The starting design was a nanobody that sat across a loop and neighbouring strands of its target, doublecortin domain-containing protein 2 isoform A, from Neognathae.

Here is the target: MTSAGTKGSWLSQPTVKSVLVYRNGDPFFPGRRIVINEKKVSNFEVFLKEVTGGVKAPFGAVRNIYTPRGGHRVRQLEELQSGEQYVAGGREAFKKLK

And here is the nanobody: QVQLVESGGALVQPGGSLRLSCAASGFTVSKYLFRWYRQAPGKEREWVAGIIWSSGRTSYEDSVKGRFTISRDDARNTVYLQMNSLKPEDTAVYYCAAGLLERGYLVVIDKYWGQGTQVTVSS

Here is the predicted structure of the unmutated complex.
Amino acid sequence: MTSAGTKGSWLSQPTVKSVLVYRNGDPFFPGRRIVINEKKVSNFEVFLKEVTGGVKAPFGAVRNIYTPRGGHRVRQLEELQSGEQYVAGGREAFKKLK
Amino acid sequence: QVQLVESGGALVQPGGSLRLSCAASGFTVSKYLFRWYRQAPGKEREWVAGIIWSSGRTSYEDSVKGRFTISRDDARNTVYLQMNSLKPEDTAVYYCAAGLLERGYLVVIDKYWGQGTQVTVSS
């Protein structure tokens, strides 16, 4: 048992997050608001599909989500913070620094 | 000290033209990407066009392609948005924004914003 006691508190929290997702390789793309509704987006793979449809990147399917400055890979839905910004990437780079 | 100041917004009839200006001061523009956005009452702010200052490369939202032209003037550190064939749907407050095109970042995030200039297209 963790001492966090978070089960009750986060169960009372919104099941919806909103993030702004940019796409790697397109500096003009202004970011696309992606709403993460827990009922529709049940896991990270589904999130990647939602982002793929939302950003419509030239590189095709979104394979990775990165933090915008350091390029750290986000691997789980729980790591996404509502109101924050992320970068969608494809196969060309799991990390791309310009 | 950094400032972006939009100007040129006006009331214009459908089919008319208008040129917006975004005057930049307090920084060297050559390392920045500039974007125009617009926001109509009750709607989310939407991207319209962008220009990379150093290269002159531009990009446009589909609904304005062929009607709007983004450009810049090195001598005046100013970005322009030439808007032709204006429609009532173009009515909005137009905002200029700038973000640093910087190595180590994966994308350009707008950092500086102007106050906006009102464009109204109405008979």

Numbering runs sequentially along each chain. The binder surrounded target F28 with L33 from CDR1, W47 from the framework, and I52, R57 and S59 from CDR2. Its R35, in CDR1, hydrogen-bonded to the target backbone at P27, F28 and F29, while CDR3 lay against a second patch that included target Y22, P68 and V87. Every structure and every change in binding here was computed, and none was measured at the bench.

Round one asked what would follow were the binder to take on V107N, and the prediction was essentially no change in binding. This CDR3 valine had touched target Y22 and V87. Asparagine kept Y22 and traded V87 for a hydrogen bond to Q85, while binder I109 left Y22. The starting design remained the incumbent, our best so far.

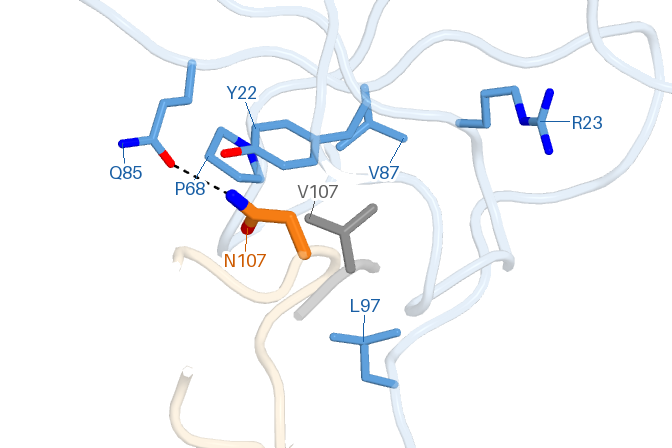
V107N near target Y22, Q85 and V87, with the old side chain gray, the new one orange and target residues blue. The close-ups each come from a single predicted structure, whose polar contacts are dashed; the discussion ignores those that don't recur across predictions.

Here's what T58R+Y105K+V107N did in round two: it raised predicted affinity. Binder position 105 gave up target R69, and both K105 and G104 formed backbone-to-backbone hydrogen bonds with target L97. N107 bonded to target Y22, while R58 stayed peripheral. Bonds to target F29 and P68 were lost. The new backbone pairing may have outweighed that, though no single mutation can take the credit. All three were carried forward.

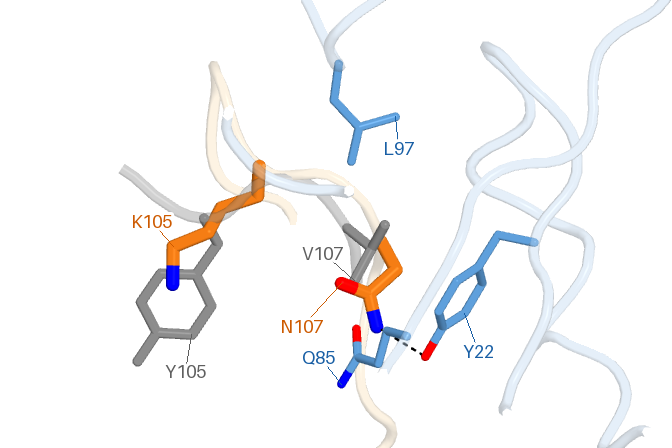
V107N and Y105K near target Y22, Q85 and L97, with the old binder laid onto the new pose.

What K105I produced in round three was weaker modelled binding. Isoleucine kept the backbone bond to target L97 and added packing against R69 and L97. The bonds to target F29 and P68 returned, while binder N107 lost its bond to Y22. These contacts don't readily explain the decline.

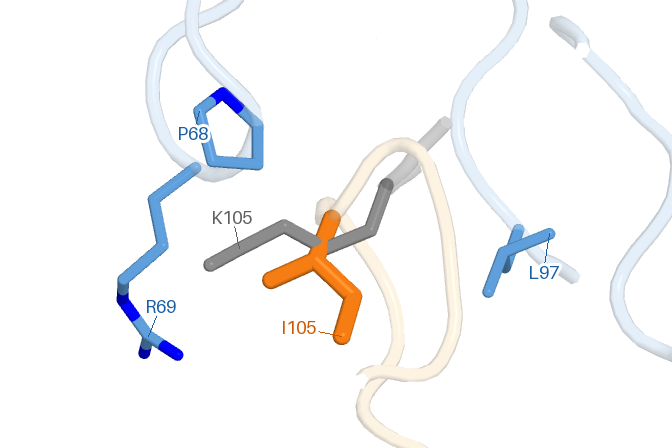
K105I near target P68, R69 and L97, with the old binder laid onto the new pose.

In round four, R57S+R103Y+N107V appeared, by the prediction, to compromise binding. The binder's two arginines had rested against target F28 and K98, and their replacements hardly reached them. Valine stayed on target Y22 without the hydrogen bond. Thinner contact at several places was a plausible cause.

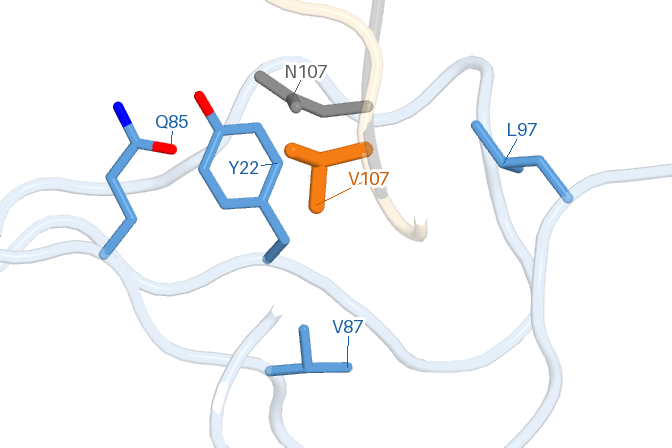
N107V beside target Y22, Q85 and V87.

With G50D engineered in for round five, the target was predicted to find the binder a far looser partner. This CDR2 glycine had only grazed target F28, and the variant had no reliable placement. Perhaps there was no room for a side chain, particularly a charged one, beside that ring.

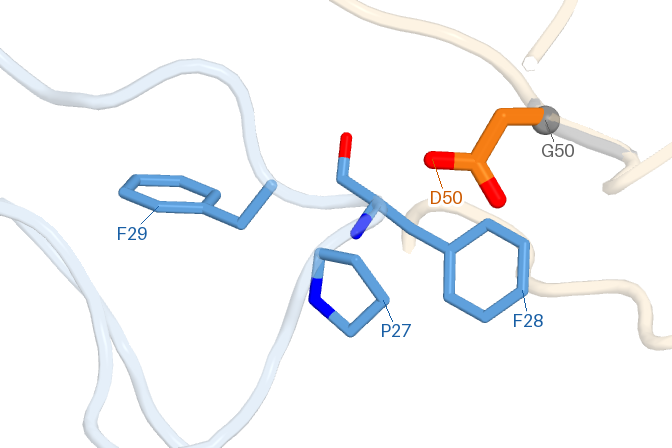
G50D laid onto the earlier pose, near target P27, F28 and F29.

Were the binder to take on round six's S59V+E102I+V108M, the expected result would be a large loss of binding. Binder S59 had touched target F28, while E102 and V108 lay at the margin near target L97. No dependable complex emerged, so the cause stayed unresolved.

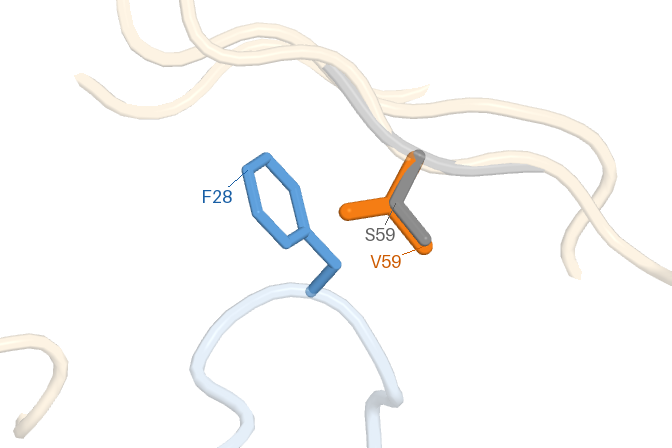
S59V laid onto the earlier pose, beside target F28.

Here's what L33F+G50L+R57Y did in round seven: it sharply lowered computed affinity. All three positions had bordered target F28. Surrounding a phenylalanine with more hydrophobic bulk sounds attractive, but it may have crowded the space the ring needed. The variant could not be placed with confidence.

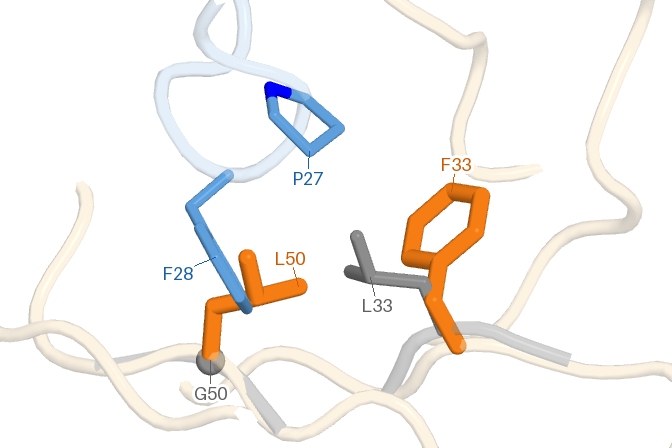
L33F and G50L laid onto the earlier pose, beside target P27 and F28.

What R35G produced in round eight was much weaker predicted binding, with no trustworthy pose. The arginine had bonded to the backbone of target P27 and F28 and leaned on P30. Arginine can donate hydrogen bonds to several backbone carbonyls at once, and glycine has no side chain to do that job.

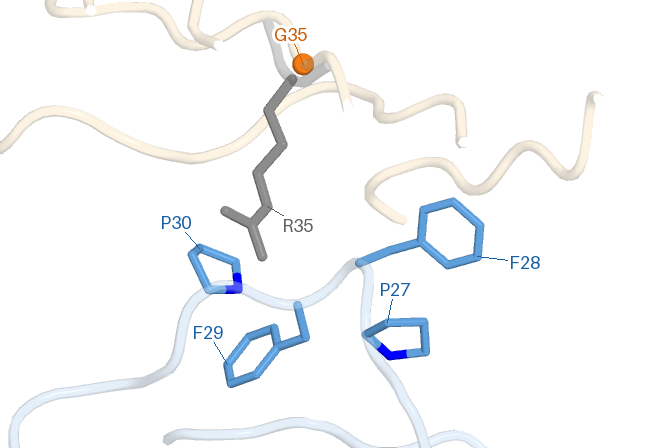
R35G laid onto the earlier pose, along target P27 to P30.

Round nine's R57N+R103N+V108I appeared to weaken binding in the model. The shorter asparagines fell back from target F28 and K98, I108 remained marginal, and binder K105 lost its backbone bond to target L97. Both arginines had now been replaced together twice, which suggested a contribution without isolating either.

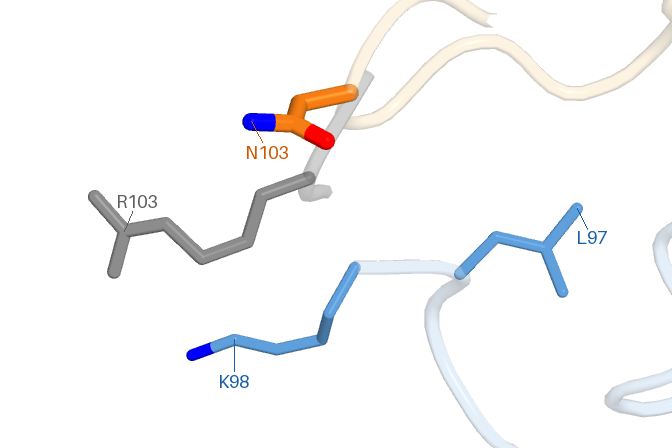
R103N beside target L97 and K98.

With L33I+G104I+N107S built in for round ten, the target met what was predicted to be a looser partner. I33 preserved the contacts with target P27 and F28, but S107 lacked the bond to Y22. Position 104 traded its bond with target L97 for contact with R69, and binder K105 came close to that same arginine. Repulsion between the positive charges may have contributed.

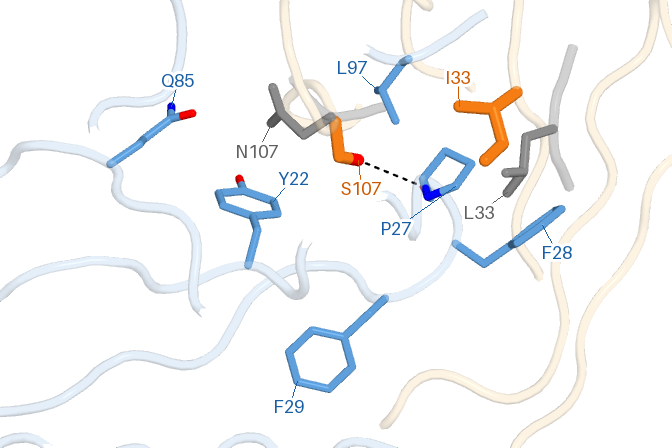
N107S and L33I with target Y22, P27 and F28.

Had the binder taken on R35Q, as in round eleven, the predicted result would have been a severe loss of binding. Glutamine can donate hydrogen bonds, but it is shorter than arginine and uncharged, so it may have failed to hold the backbone of target P27 and F28. No convincing pose was available to check.

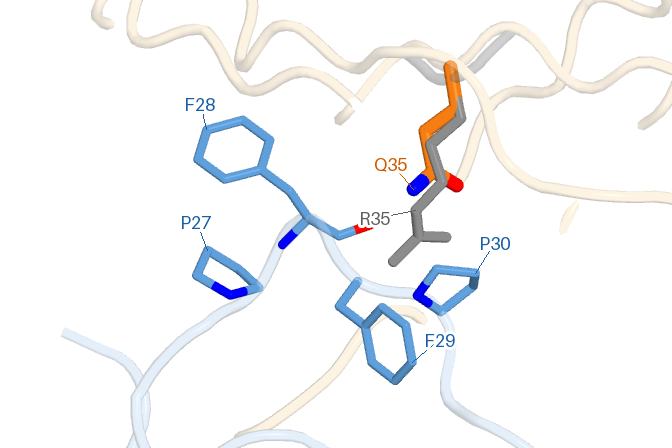
R35Q laid onto the earlier pose, along target P27 to P30.

Here's what R35K+I52V+E102R did in round twelve: it greatly lowered modelled affinity. V52 still touched target F28, and R102 stayed on the fringe. K35 also touched F28, but the backbone bonds and the P30 contact were gone. That was the most visible damage, though the other mutations could have added to it.

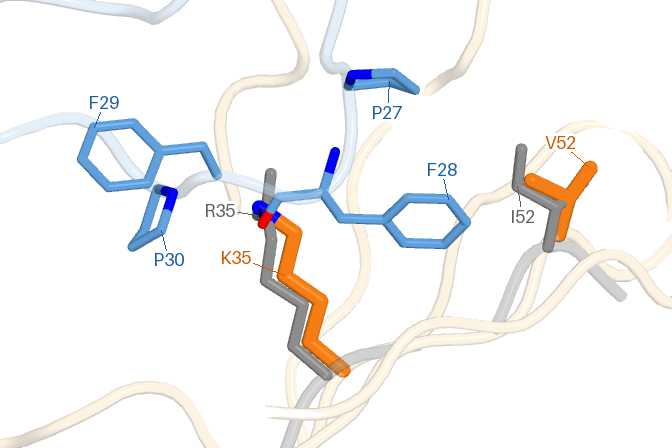
R35K and I52V along target P27 to P30.

What S59D produced in round thirteen was tighter predicted binding. That may surprise you, since the aspartate, still against target F28, sat near the like charge of target D26. However, binder W47 gained a bond to the F28 backbone and contact with F29, and binder N107 switched its bond from Y22 to the D26 backbone. The benefit may therefore have been indirect. This became the incumbent.

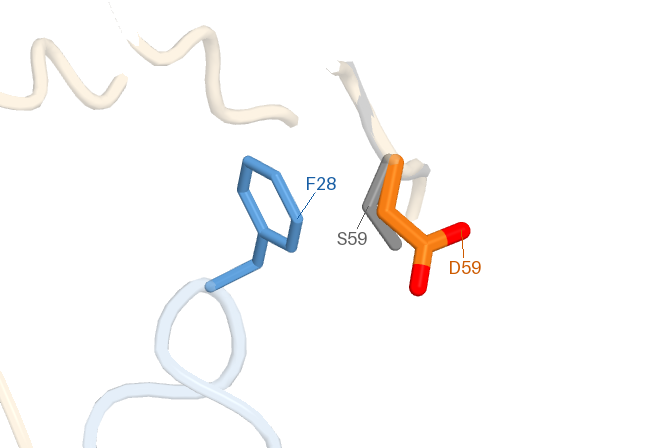
S59D beside target F28.

In round fourteen, L106V appeared to boost computed binding. Leucine and valine at this CDR3 position touched the same target residues, Y22, P68, V87 and F94, so the contacts alone don't explain it. The smaller, branched side chain may have fitted that hydrophobic patch more comfortably. The mutation was kept.

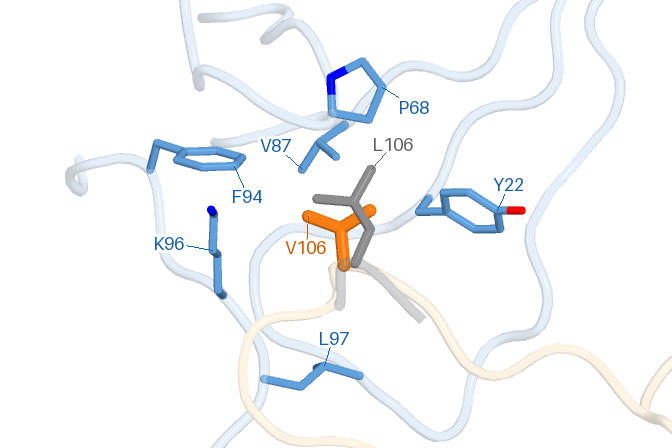
L106V among target Y22, P68, V87 and F94.

With N107F engineered in for round fifteen, the target was expected to find the binder much the same partner. The ring kept target Y22 and reached P68 and Q85, while binder V106 gained target K96 and binder W47 lost F29. Broader contact brought no clear advantage, and the incumbent stood.

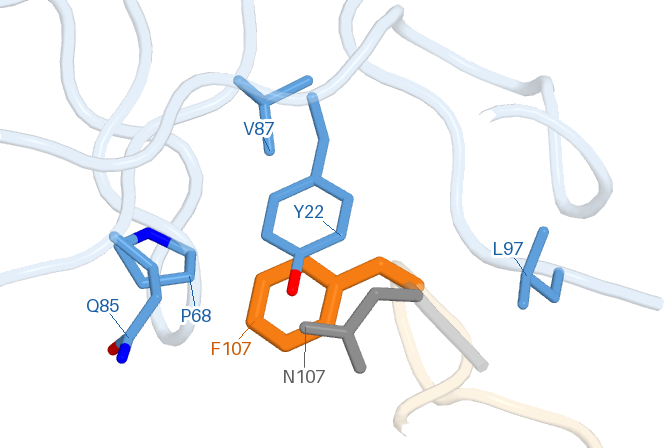
N107F near target Y22, P68 and Q85.

Were the binder to take on R35K alone, as in round sixteen, the modelled result would be a loss of binding. Lysine bonded to the backbone of target F28, but lost the bond to P27 and the contact with P30. Positive charge alone apparently could not replace arginine's broad, branched tip.

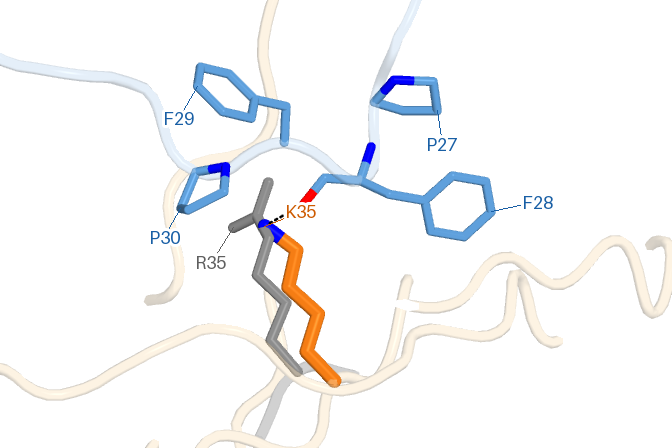
R35K along target P27 to P30.

Here's what G104D did in round seventeen: it left predicted affinity about where it was. Aspartate only brushed target K96 and L97, and the glycine's backbone bond to L97 disappeared. That bond therefore seemed dispensable, and was unlikely to explain round ten by itself. The incumbent stayed.

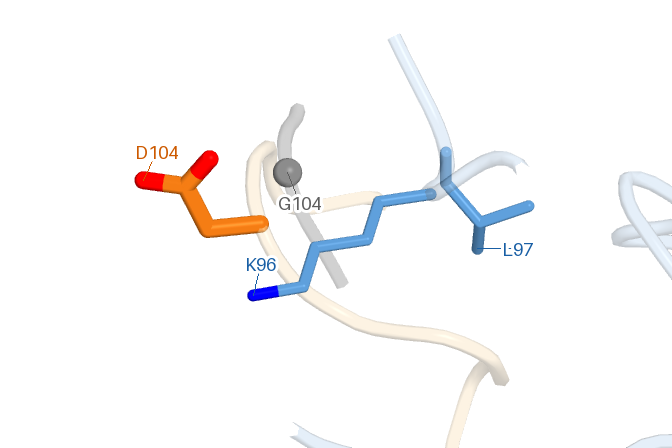
G104D beside target K96 and L97.

What R35M+G50F+R103E produced in round eighteen was far weaker computed binding, with no reliable pose. Methionine could not supply arginine's bonds to the target loop, phenylalanine added bulk near target F28, and glutamate replaced the side chain resting on target K98. Earlier rounds made the first two the likelier causes.

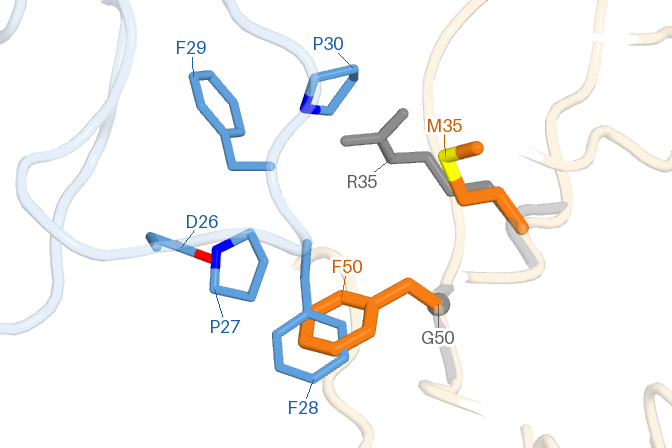
R35M and G50F laid onto the earlier pose, along target D26 to P30.

The best design was thus the one from round fourteen, carrying T58R+S59D+Y105K+L106V+V107N. It was predicted to bind far better than the start, with a confidently modelled interface.

Here is its sequence: QVQLVESGGALVQPGGSLRLSCAASGFTVSKYLFRWYRQAPGKEREWVAGIIWSSGRRDYEDSVKGRFTISRDDARNTVYLQMNSLKPEDTAVYYCAAGLLERGKVNVIDKYWGQGTQVTVSS

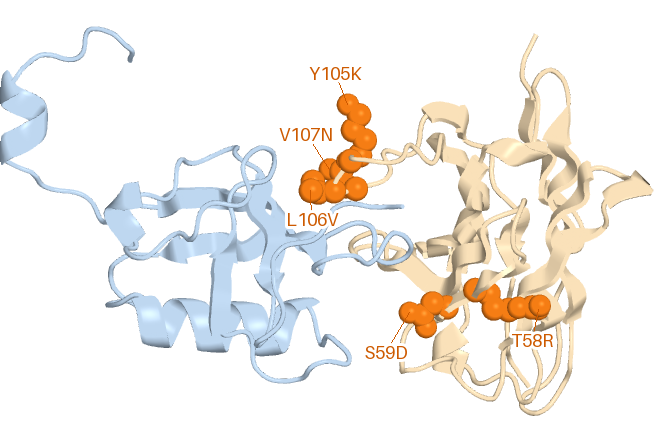
The final complex, with the target pale blue, the binder pale orange and side chains that differ from the start as orange spheres.

So what did this target want? Above all, the predictions favored a grip on its loop from P27 to P30. That meant arginine at binder position 35, bonding to the backbone, where even lysine fell short. It also meant binder L33, W47, I52, R57 and D59 around target F28, with Y37 against P30, glycine at 50, and aspartate preferred to serine at 59.

In CDR3, the predictions favored a compact valine at 106 on the hydrophobic patch, lysine over isoleucine at 105 alongside target L97, and, less certainly, arginine at 103 against target K98. Position 107 accepted both polar and hydrophobic side chains, and 104 tolerated aspartate. The things to avoid were replacing R35, adding a side chain at 50, and assuming that more contact would mean tighter predicted binding.